Designing a nanobody against a DUF1499 domain-containing protein

The target is a DUF1499 domain-containing protein from a marine sediment metagenome, or possibly one domain of it: MKYNTTLKEAKLKILDIIKSLKRTIIINETENYIHAEVRTRTFKFVDDVEFYFDDTEKIIHFRSAARVGWSDMGVNRKRMKNIRKLYLM

The starting nanobody, numbered sequentially along its chain: QVQLVESGGGLVQPGGSLRLSCAASGFTVSSLDMYWVRQAPGKGPEWLSHMSSGSGSTKYTDSVKGRFTISRDNAKNTLYLQMNSLKPDDTAVYYCVALEDTPNLDEYWGQGTQVTVSS

Folding the sequences together gives this model.
């Protein structure tokens, strides 16, 4: 995802989006990095959502993946699409 | 209000077959993306199969492709997983999952049904 603002503004927008998601908590945050966990309703499974801000290229690299396990049949890809949609609004 | 109840698990010998059922209530089974997920002892979750809302398009993970078939019966509001050519590695708790197509991707899980493949 590209951004056309400051790193701080882009990061705050991502943080606001993450705060709006159910069962999502911020685990670690640095100047150019955010790590959040998304848990299932049953606590049994955890996905990691990570954002890395390349302020030189003005690009947000992000991924969503199961912490433990196999293929997720595109569930994490759906999460990434939803976050991208919210960001571009 | 949304409930998913799996059944049809049990003990079966290698090469055998089982059909799992997932009875849905509180929503129409064709209205949400539906999945089968398994968790083997000491392993993480494996998302096995997907049936799309509406059209019912299907996908399978490589480990079960050609052996397992996801299907639904809208009249009974039930999702199925037909499992053929079962192997000991298929031993796991099997879950039915419904996923809302909302920004939060609300998930609904059944309690799971145990499948044990052993001689």

Nothing here was measured in a lab: every structure and outcome is a computed prediction.

Problem: The starting nanobody is the first baseline, the best design so far. What does Glu107→Trp do in its CDR3 loop?

Solution: The variant scores below the baseline. Neither design has a reliable predicted placement on the target, so contacts cannot explain the drop.

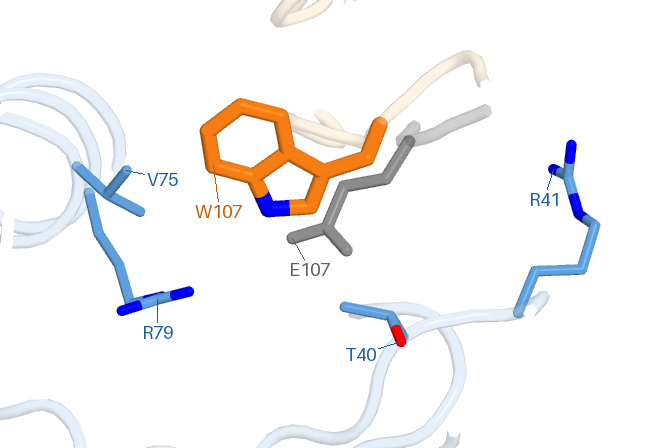
Glu107→Trp near Thr40 and Arg41, with the old side chain gray, the new one orange and target residues blue. Throughout, dashed lines are the polar contacts of just the one model drawn; only those that persist from model to model count as bonds in the text.

Problem: How does Thr102→Asn + Pro103→Leu + Glu107→Asp, all in CDR3, fare?

Solution: It scores above the baseline and replaces it. A defined pose appears: the backbone of Asn102 hydrogen-bonds to target Asn82, and Leu103 rests against target Asn82 and Leu86, in a helix. Asp107 meets target Thr40 and Arg41, hydrogen-bonding with the latter. The three substitutions arrive together, so none can claim the gain alone.

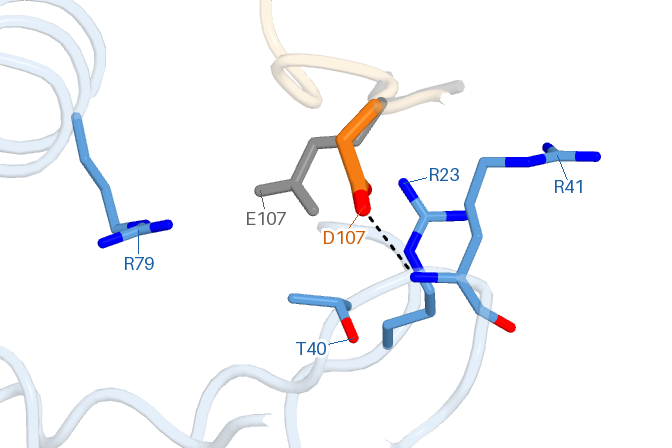
Glu107→Asp with target Arg23, Thr40 and Arg41.

Problem: What follows from Leu105→Pro in the middle of CDR3?

Solution: This round scores above the baseline, and Pro105 is kept. Leucine lay against target Lys78 and Arg79, whereas proline only grazes target Lys22 and Asn82. Elsewhere, Glu100 and Asp101 gain salt bridges to target Lys22 and Lys78, respectively, and framework Pro45 meets target Trp70, although Leu99 loosens from target Val75. Proline restricts the backbone, so it may help by shaping the loop for its neighbors.

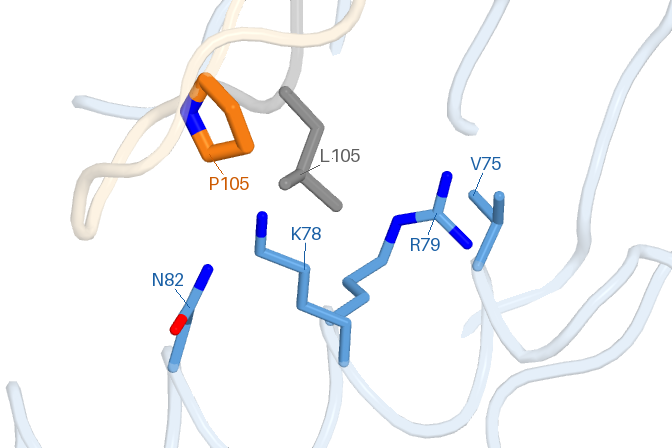
Leu105→Pro with target Lys78, Arg79 and Asn82.

Problem: Where does Leu103→Pro + Asp106→Glu + Asp107→Leu leave the design?

Solution: Far below the baseline, with no dependable pose. Leu103 had covered target Asn82, Lys85 and Leu86. Asp106 had formed salt bridges with target Arg23 and Arg41, and Asp107 with Arg23. Removing a charge beside these arginines and undoing the leucine packing are both plausible costs.

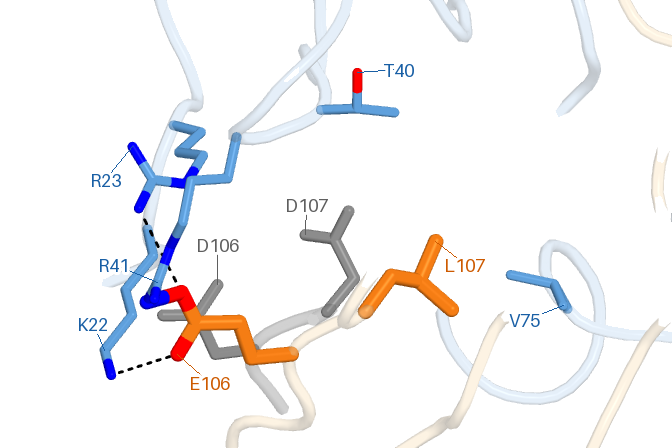
Asp106→Glu and Asp107→Leu with target Lys22, Arg23, Thr40 and Arg41.

Problem: What is the effect of Glu100→Gln + Asn104→Asp + Pro105→Tyr in CDR3?

Solution: The design scores far below the baseline, and its placement becomes uncertain. Glutamine lacks the charge that paired Glu100 with target Lys22. Aspartate lacks the amide donor that let Asn104 hydrogen-bond to the target backbone at Ser20 and Lys22. Tyrosine also lifts the proline's constraint, so the cause remains open.

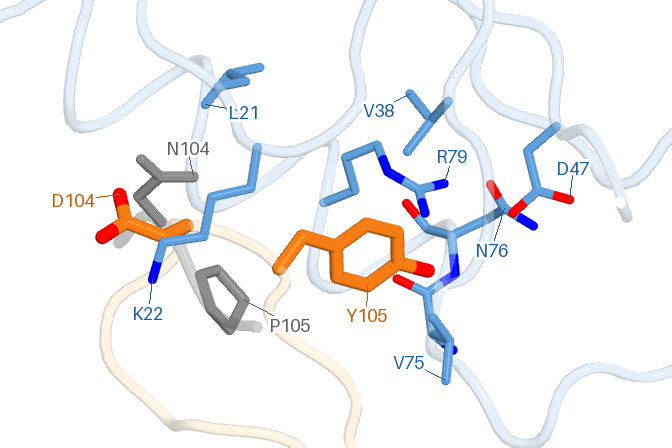
Pro105→Tyr and Asn104→Asp, laid onto the earlier design's pose, near target Leu21, Lys22 and Arg79.

Problem: How does His50→Met in CDR2 fare with Asp106→Phe + Asp107→Ser in CDR3?

Solution: The combination scores far below the baseline and cannot be placed reliably. His50 had leaned on target Met73. Both acids facing target Arg23 and Arg41 are gone, a likely penalty, though the CDR2 substitution may contribute.

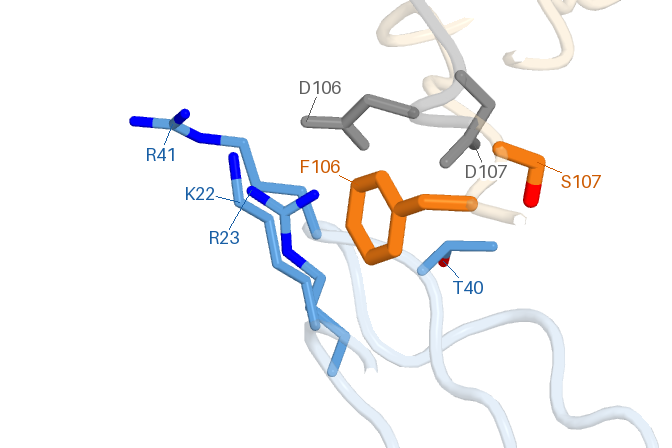
Asp106→Phe and Asp107→Ser with target Lys22, Arg23 and Arg41.

Problem: What happens with Asn104→Asp + Asp107→Tyr?

Solution: Again the variant scores far below the baseline, without a settled pose. The pair keeps the loop's net charge but moves an acid from beside target Arg23 to a site that donated hydrogen bonds to the target backbone. This suggests that the position of a charge matters, even on a basic surface.

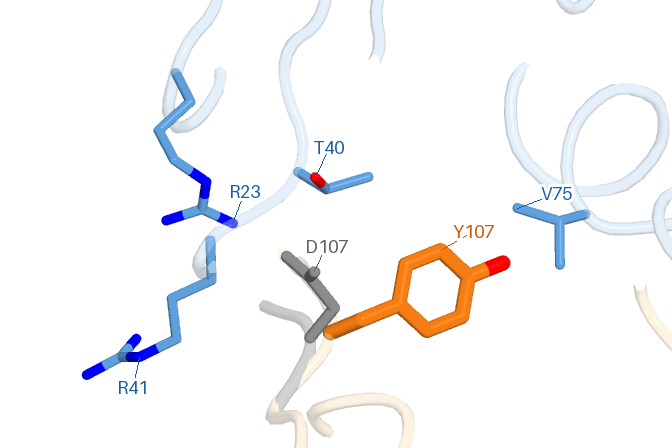
Asp107→Tyr, laid onto the earlier design's pose, near target Arg23, Thr40 and Arg41.

Problem: What does Leu103→Phe do on its own?

Solution: It scores far below the baseline. Leucine fitted against target Asn82, Lys85 and Leu86, while the phenylalanine variant has no trustworthy placement. Both residues are hydrophobic, so shape is the likely issue: a broad, rigid ring may suit this helix surface less than a branched chain.

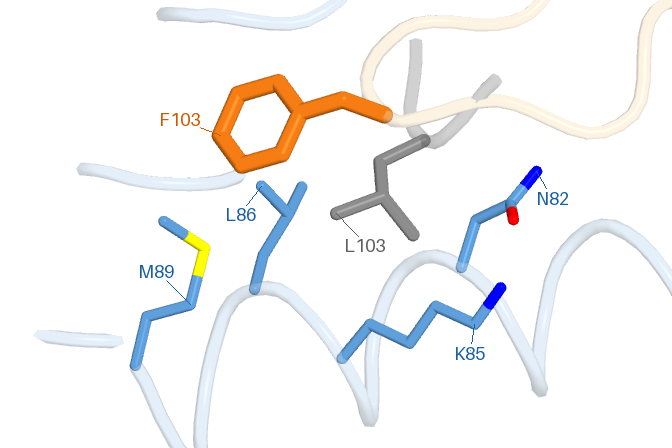
Leu103→Phe with target Asn82, Lys85, Leu86 and Met89.

Problem: How does the design respond to Asp101→Ser + Asp106→Glu + Tyr108→Ser in CDR3?

Solution: It scores far below the baseline, leaving the pose unresolved. Serine can replace neither the salt bridge from Asp101 to target Lys78 nor the broad ring of Tyr108 against target Arg41. Glu106 keeps the charge but changes its reach. Any of these could matter.

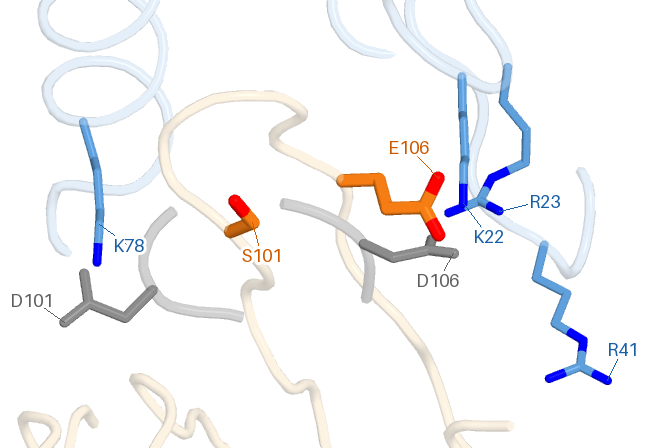
Asp106→Glu and Asp101→Ser with target Lys22, Arg23, Arg41 and Lys78.

Problem: What comes of pairing Leu103→Phe + Asn104→Asp?

Solution: The pair scores far below the baseline, although a pose is predicted. Phe103 reaches target Asn82 and Lys85 but misses Leu86. Asp104 stays against target Leu21 and Lys22, yet loses the side-chain hydrogen bonds to the target backbone, and framework Pro45 leaves target Trp70. Since Phe103 was costly alone, the aspartate's share is unclear.

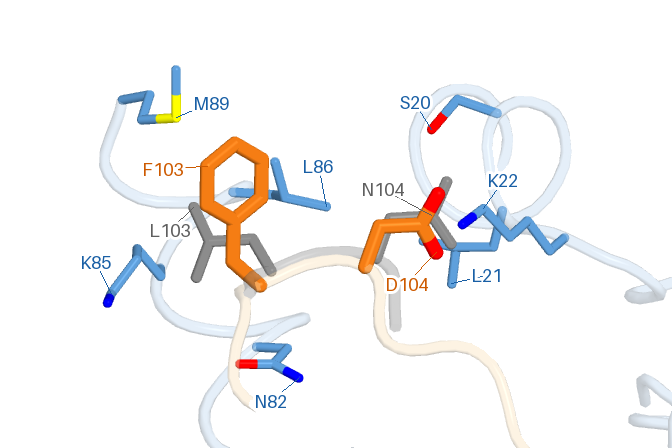
Asn104→Asp and Leu103→Phe with target Ser20, Leu21, Lys22, Asn82 and Leu86.

Problem: How does Leu99→Met + Asn104→Arg in CDR3 compare?

Solution: It scores above the baseline, and both substitutions carry forward. Met99 packs against target Val75, which leucine only brushed. Arg104 gives up asparagine's bonds to the target backbone but hydrogen-bonds to target Ser20 and lies along Ser20, Leu21 and Leu86; its own backbone still bonds to target Lys22. In the framework, Lys43 takes over from Pro45 against target Trp70, and Trp47 and Thr61 gain hydrogen bonds to target Ser71. The longer side chains may fill space well enough to offset a lost salt bridge from Glu100 to target Lys22, but neither is tested alone.

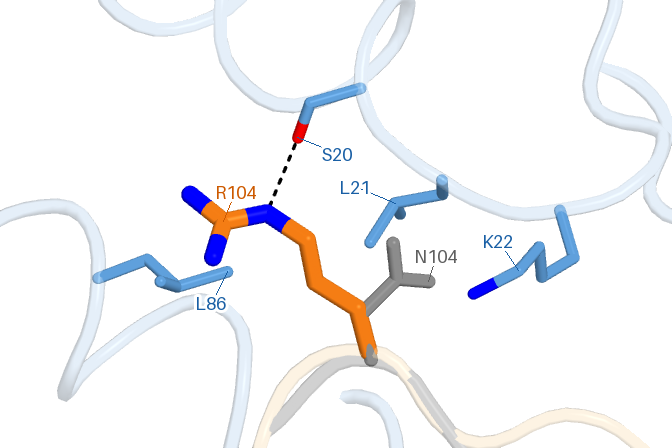
Asn104→Arg with target Ser20, Leu21, Lys22 and Leu86.

Problem: What does Asn102→Ser + Leu103→Gly do?

Solution: The result scores far below the baseline. Ser102 loses the backbone hydrogen bond to target Asn82, and glycine has no side chain to cover the helix. Hydrogen bonds from the framework to target Ser71 and from the Arg104 backbone to target Lys22 also vanish, perhaps because a more flexible loop seats the whole nanobody differently.

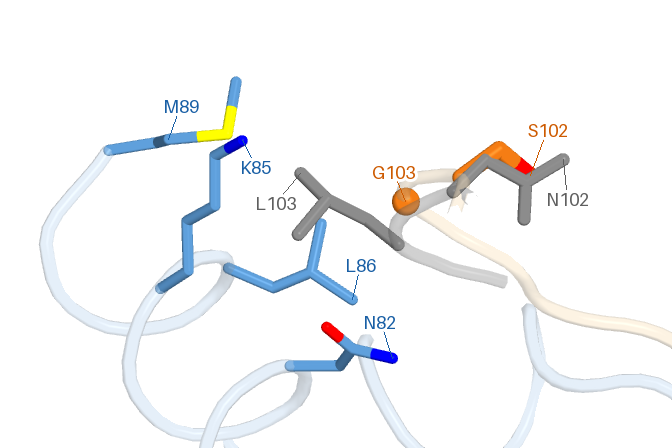
Leu103→Gly and Asn102→Ser with target Asn82, Lys85 and Leu86.

Problem: And Asp106→Ser + Tyr108→His, toward the end of CDR3?

Solution: This variant scores far below the baseline. Ser106 offers a hydrogen bond to target Lys22 in place of salt bridges to target Arg23 and Arg41, and His108 makes no lasting contact where tyrosine lay on Arg41. The unchanged Asp107 also loses its hydrogen bonds with Arg41, suggesting that these neighbors hold that arginine together.

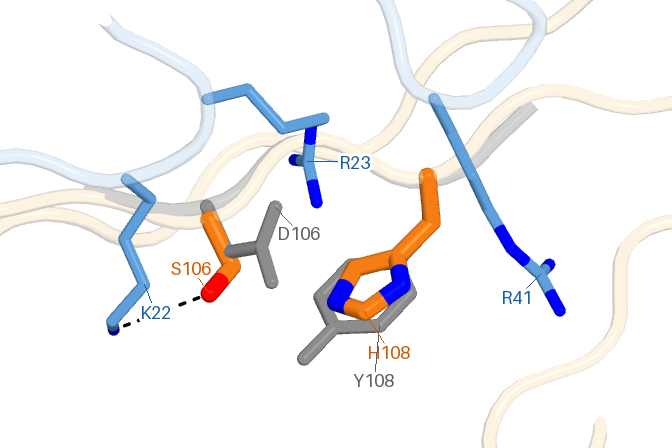
Asp106→Ser and Tyr108→His with target Lys22, Arg23 and Arg41.

Problem: Where does His50→Phe + Asn102→Asp + Tyr108→Arg land?

Solution: Far below the baseline, with no credible placement. The original residues touched target Met73, Asn82 and Arg41, respectively. An arginine at 108 could repel target Arg41, but the other substitutions may share the blame.

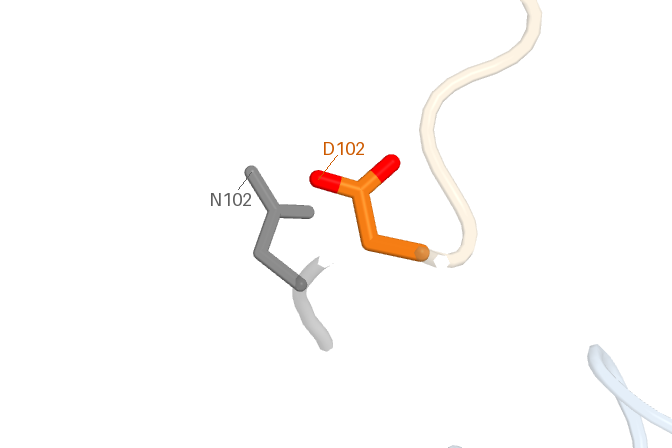
Asn102→Asp, with no target residue close enough to be drawn.

Problem: What is the outcome of Arg104→Asn + Asp107→Glu?

Solution: The design scores far below the baseline. Asn104 recovers its earlier hydrogen bonds but gives up arginine's contact with target Leu86. Glu107 retains the salt bridge to target Arg23 while losing the contacts with target Thr40 and Arg41, and a new bridge from Asp106 to target Lys22 does not compensate. Aspartate's shorter reach may matter, though this round does not isolate it.

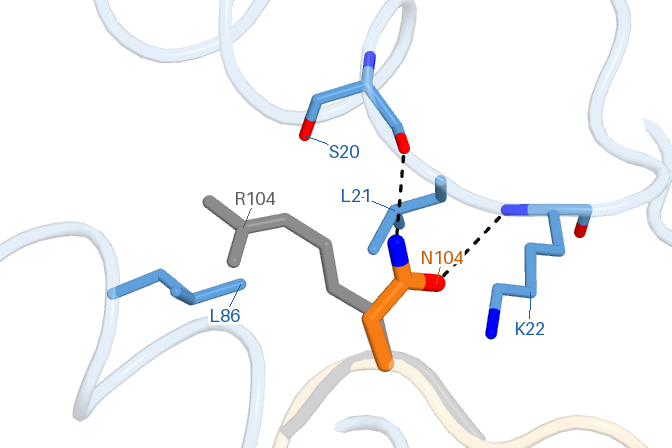
Arg104→Asn with target Ser20, Leu21, Lys22 and Leu86.

Problem: How does Asn102→Met fare alone?

Solution: It scores below the baseline. Both residues make the same backbone hydrogen bond to target Asn82, so the contacts do not account for the difference. Asparagine may better support the loop's shape.

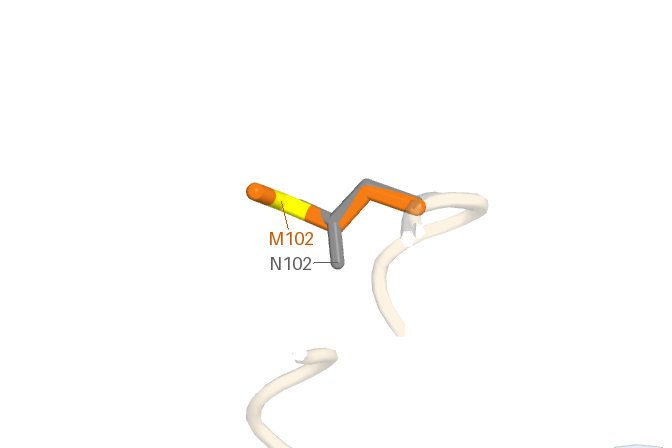
Asn102→Met, with no target residue near enough to be shown.

Problem: What happens on combining Asn102→Thr + Leu103→Pro + Arg104→Asn?

Solution: The variant scores far below the baseline and has no firm pose. These substitutions restore the starting residues in the stretch that engaged target Ser20 to Lys22 and the helix around target Asn82. Evidently Met99, Pro105 and Asp107 are not enough to sustain the predicted interface.

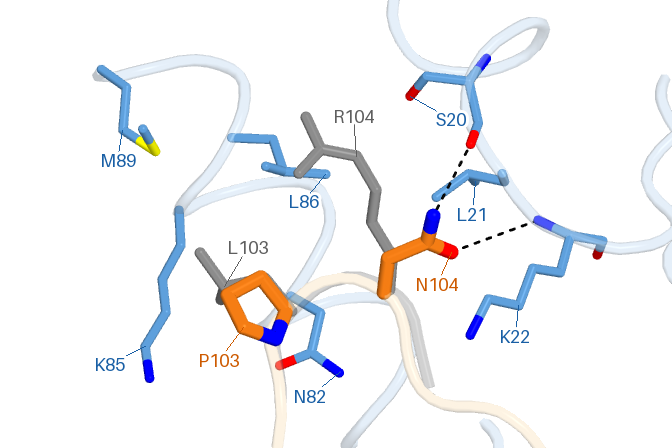
Arg104→Asn and Leu103→Pro with target Ser20, Leu21, Lys22, Asn82 and Leu86.

Problem: How does Leu103→Gln + Pro105→Trp perform?

Solution: It scores far below the baseline. Gln103 retains only target Leu86, while Trp105 spreads over target Lys78, Arg79 and Asn82. Arg104 and Asp106 gain contacts with target Lys22, but Asn102 loses its hydrogen bond to target Asn82, and the framework loses those to target Ser71. Added contact at 105 may come at the expense of the overall fit.

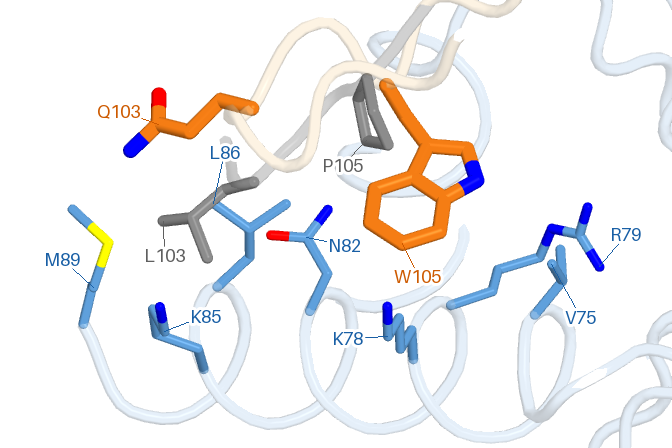
Leu103→Gln and Pro105→Trp with target Lys78, Arg79, Asn82 and Leu86.

Problem: What does Tyr35→Met in CDR1 do together with Pro105→Thr + Tyr108→Gln in CDR3?

Solution: The set scores far below the baseline, and no clear pose emerges. It removes the ring of Tyr35 from target Met73 and Val75, the ring of Tyr108 from target Arg41, and the proline's restraint on the loop. Their separate costs are unknown.

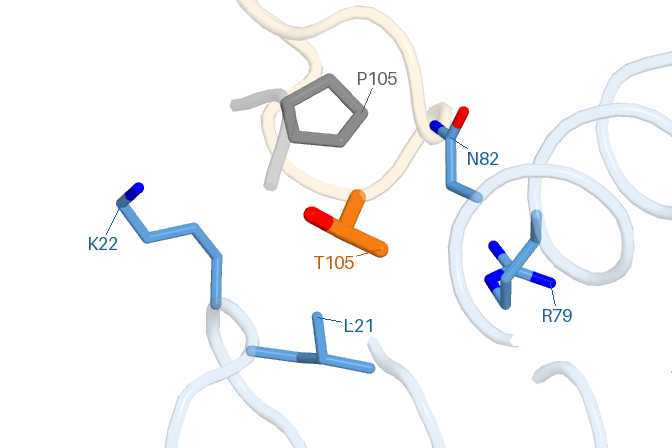
Pro105→Thr, laid onto the earlier design's pose, near target Lys22, Arg79 and Asn82.

The best design overall carries Leu99→Met + Thr102→Asn + Pro103→Leu + Asn104→Arg + Leu105→Pro + Glu107→Asp. It scores far above the start and has a confidently predicted interface.

Its sequence: QVQLVESGGGLVQPGGSLRLSCAASGFTVSSLDMYWVRQAPGKGPEWLSHMSSGSGSTKYTDSVKGRFTISRDNAKNTLYLQMNSLKPDDTAVYYCVAMEDNLRPDDYWGQGTQVTVSS

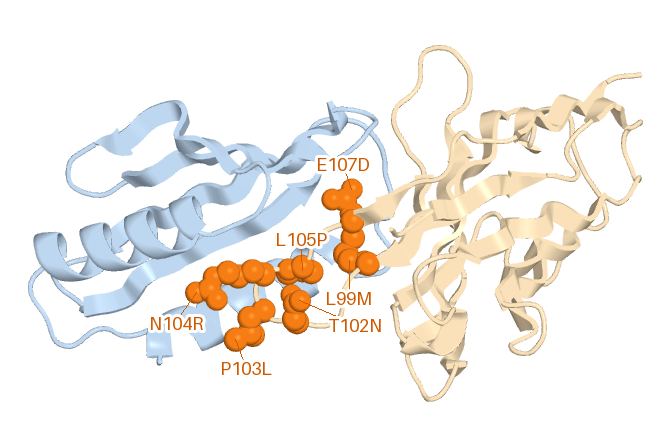
The final complex, with the target pale blue, the nanobody pale orange and side chains that differ from the start as orange spheres.

The predictions favor a CDR3 that matches both the charges and the shape of this target. Asp106 and Asp107 meet the target's Arg23 and Arg41 patch, with Tyr108 lying against Arg41, while Asp101 and CDR1 Asp33 pair with target Lys78. Leu103 supplies a branched hydrophobic side chain for the helix at target Asn82, Lys85 and Leu86. Long side chains at Met99 and Arg104 reach target Val75 and the Ser20 to Leu21 region, respectively. Asn102 and Pro105 are each preferred in a direct comparison, probably for loop shape.

The rest of the modelled interface relies on unchanged residues. Tyr35, Trp47 and His50 cover target Met73. Framework Lys43, Pro45, Glu46, Trp47 and Thr61 pack or hydrogen-bond along the target loop at Trp70 and Ser71, and Gln39, Pro45 and Trp109 meet target Phe45.

The clearest things to avoid are phenylalanine at 103 and, less severely, methionine at 102. Combinations that remove or lengthen the aspartates at 106 and 107, put an acid at 104, or replace Leu103, Pro105 or Tyr108 are also disfavored, although the predictions do not separate their individual effects.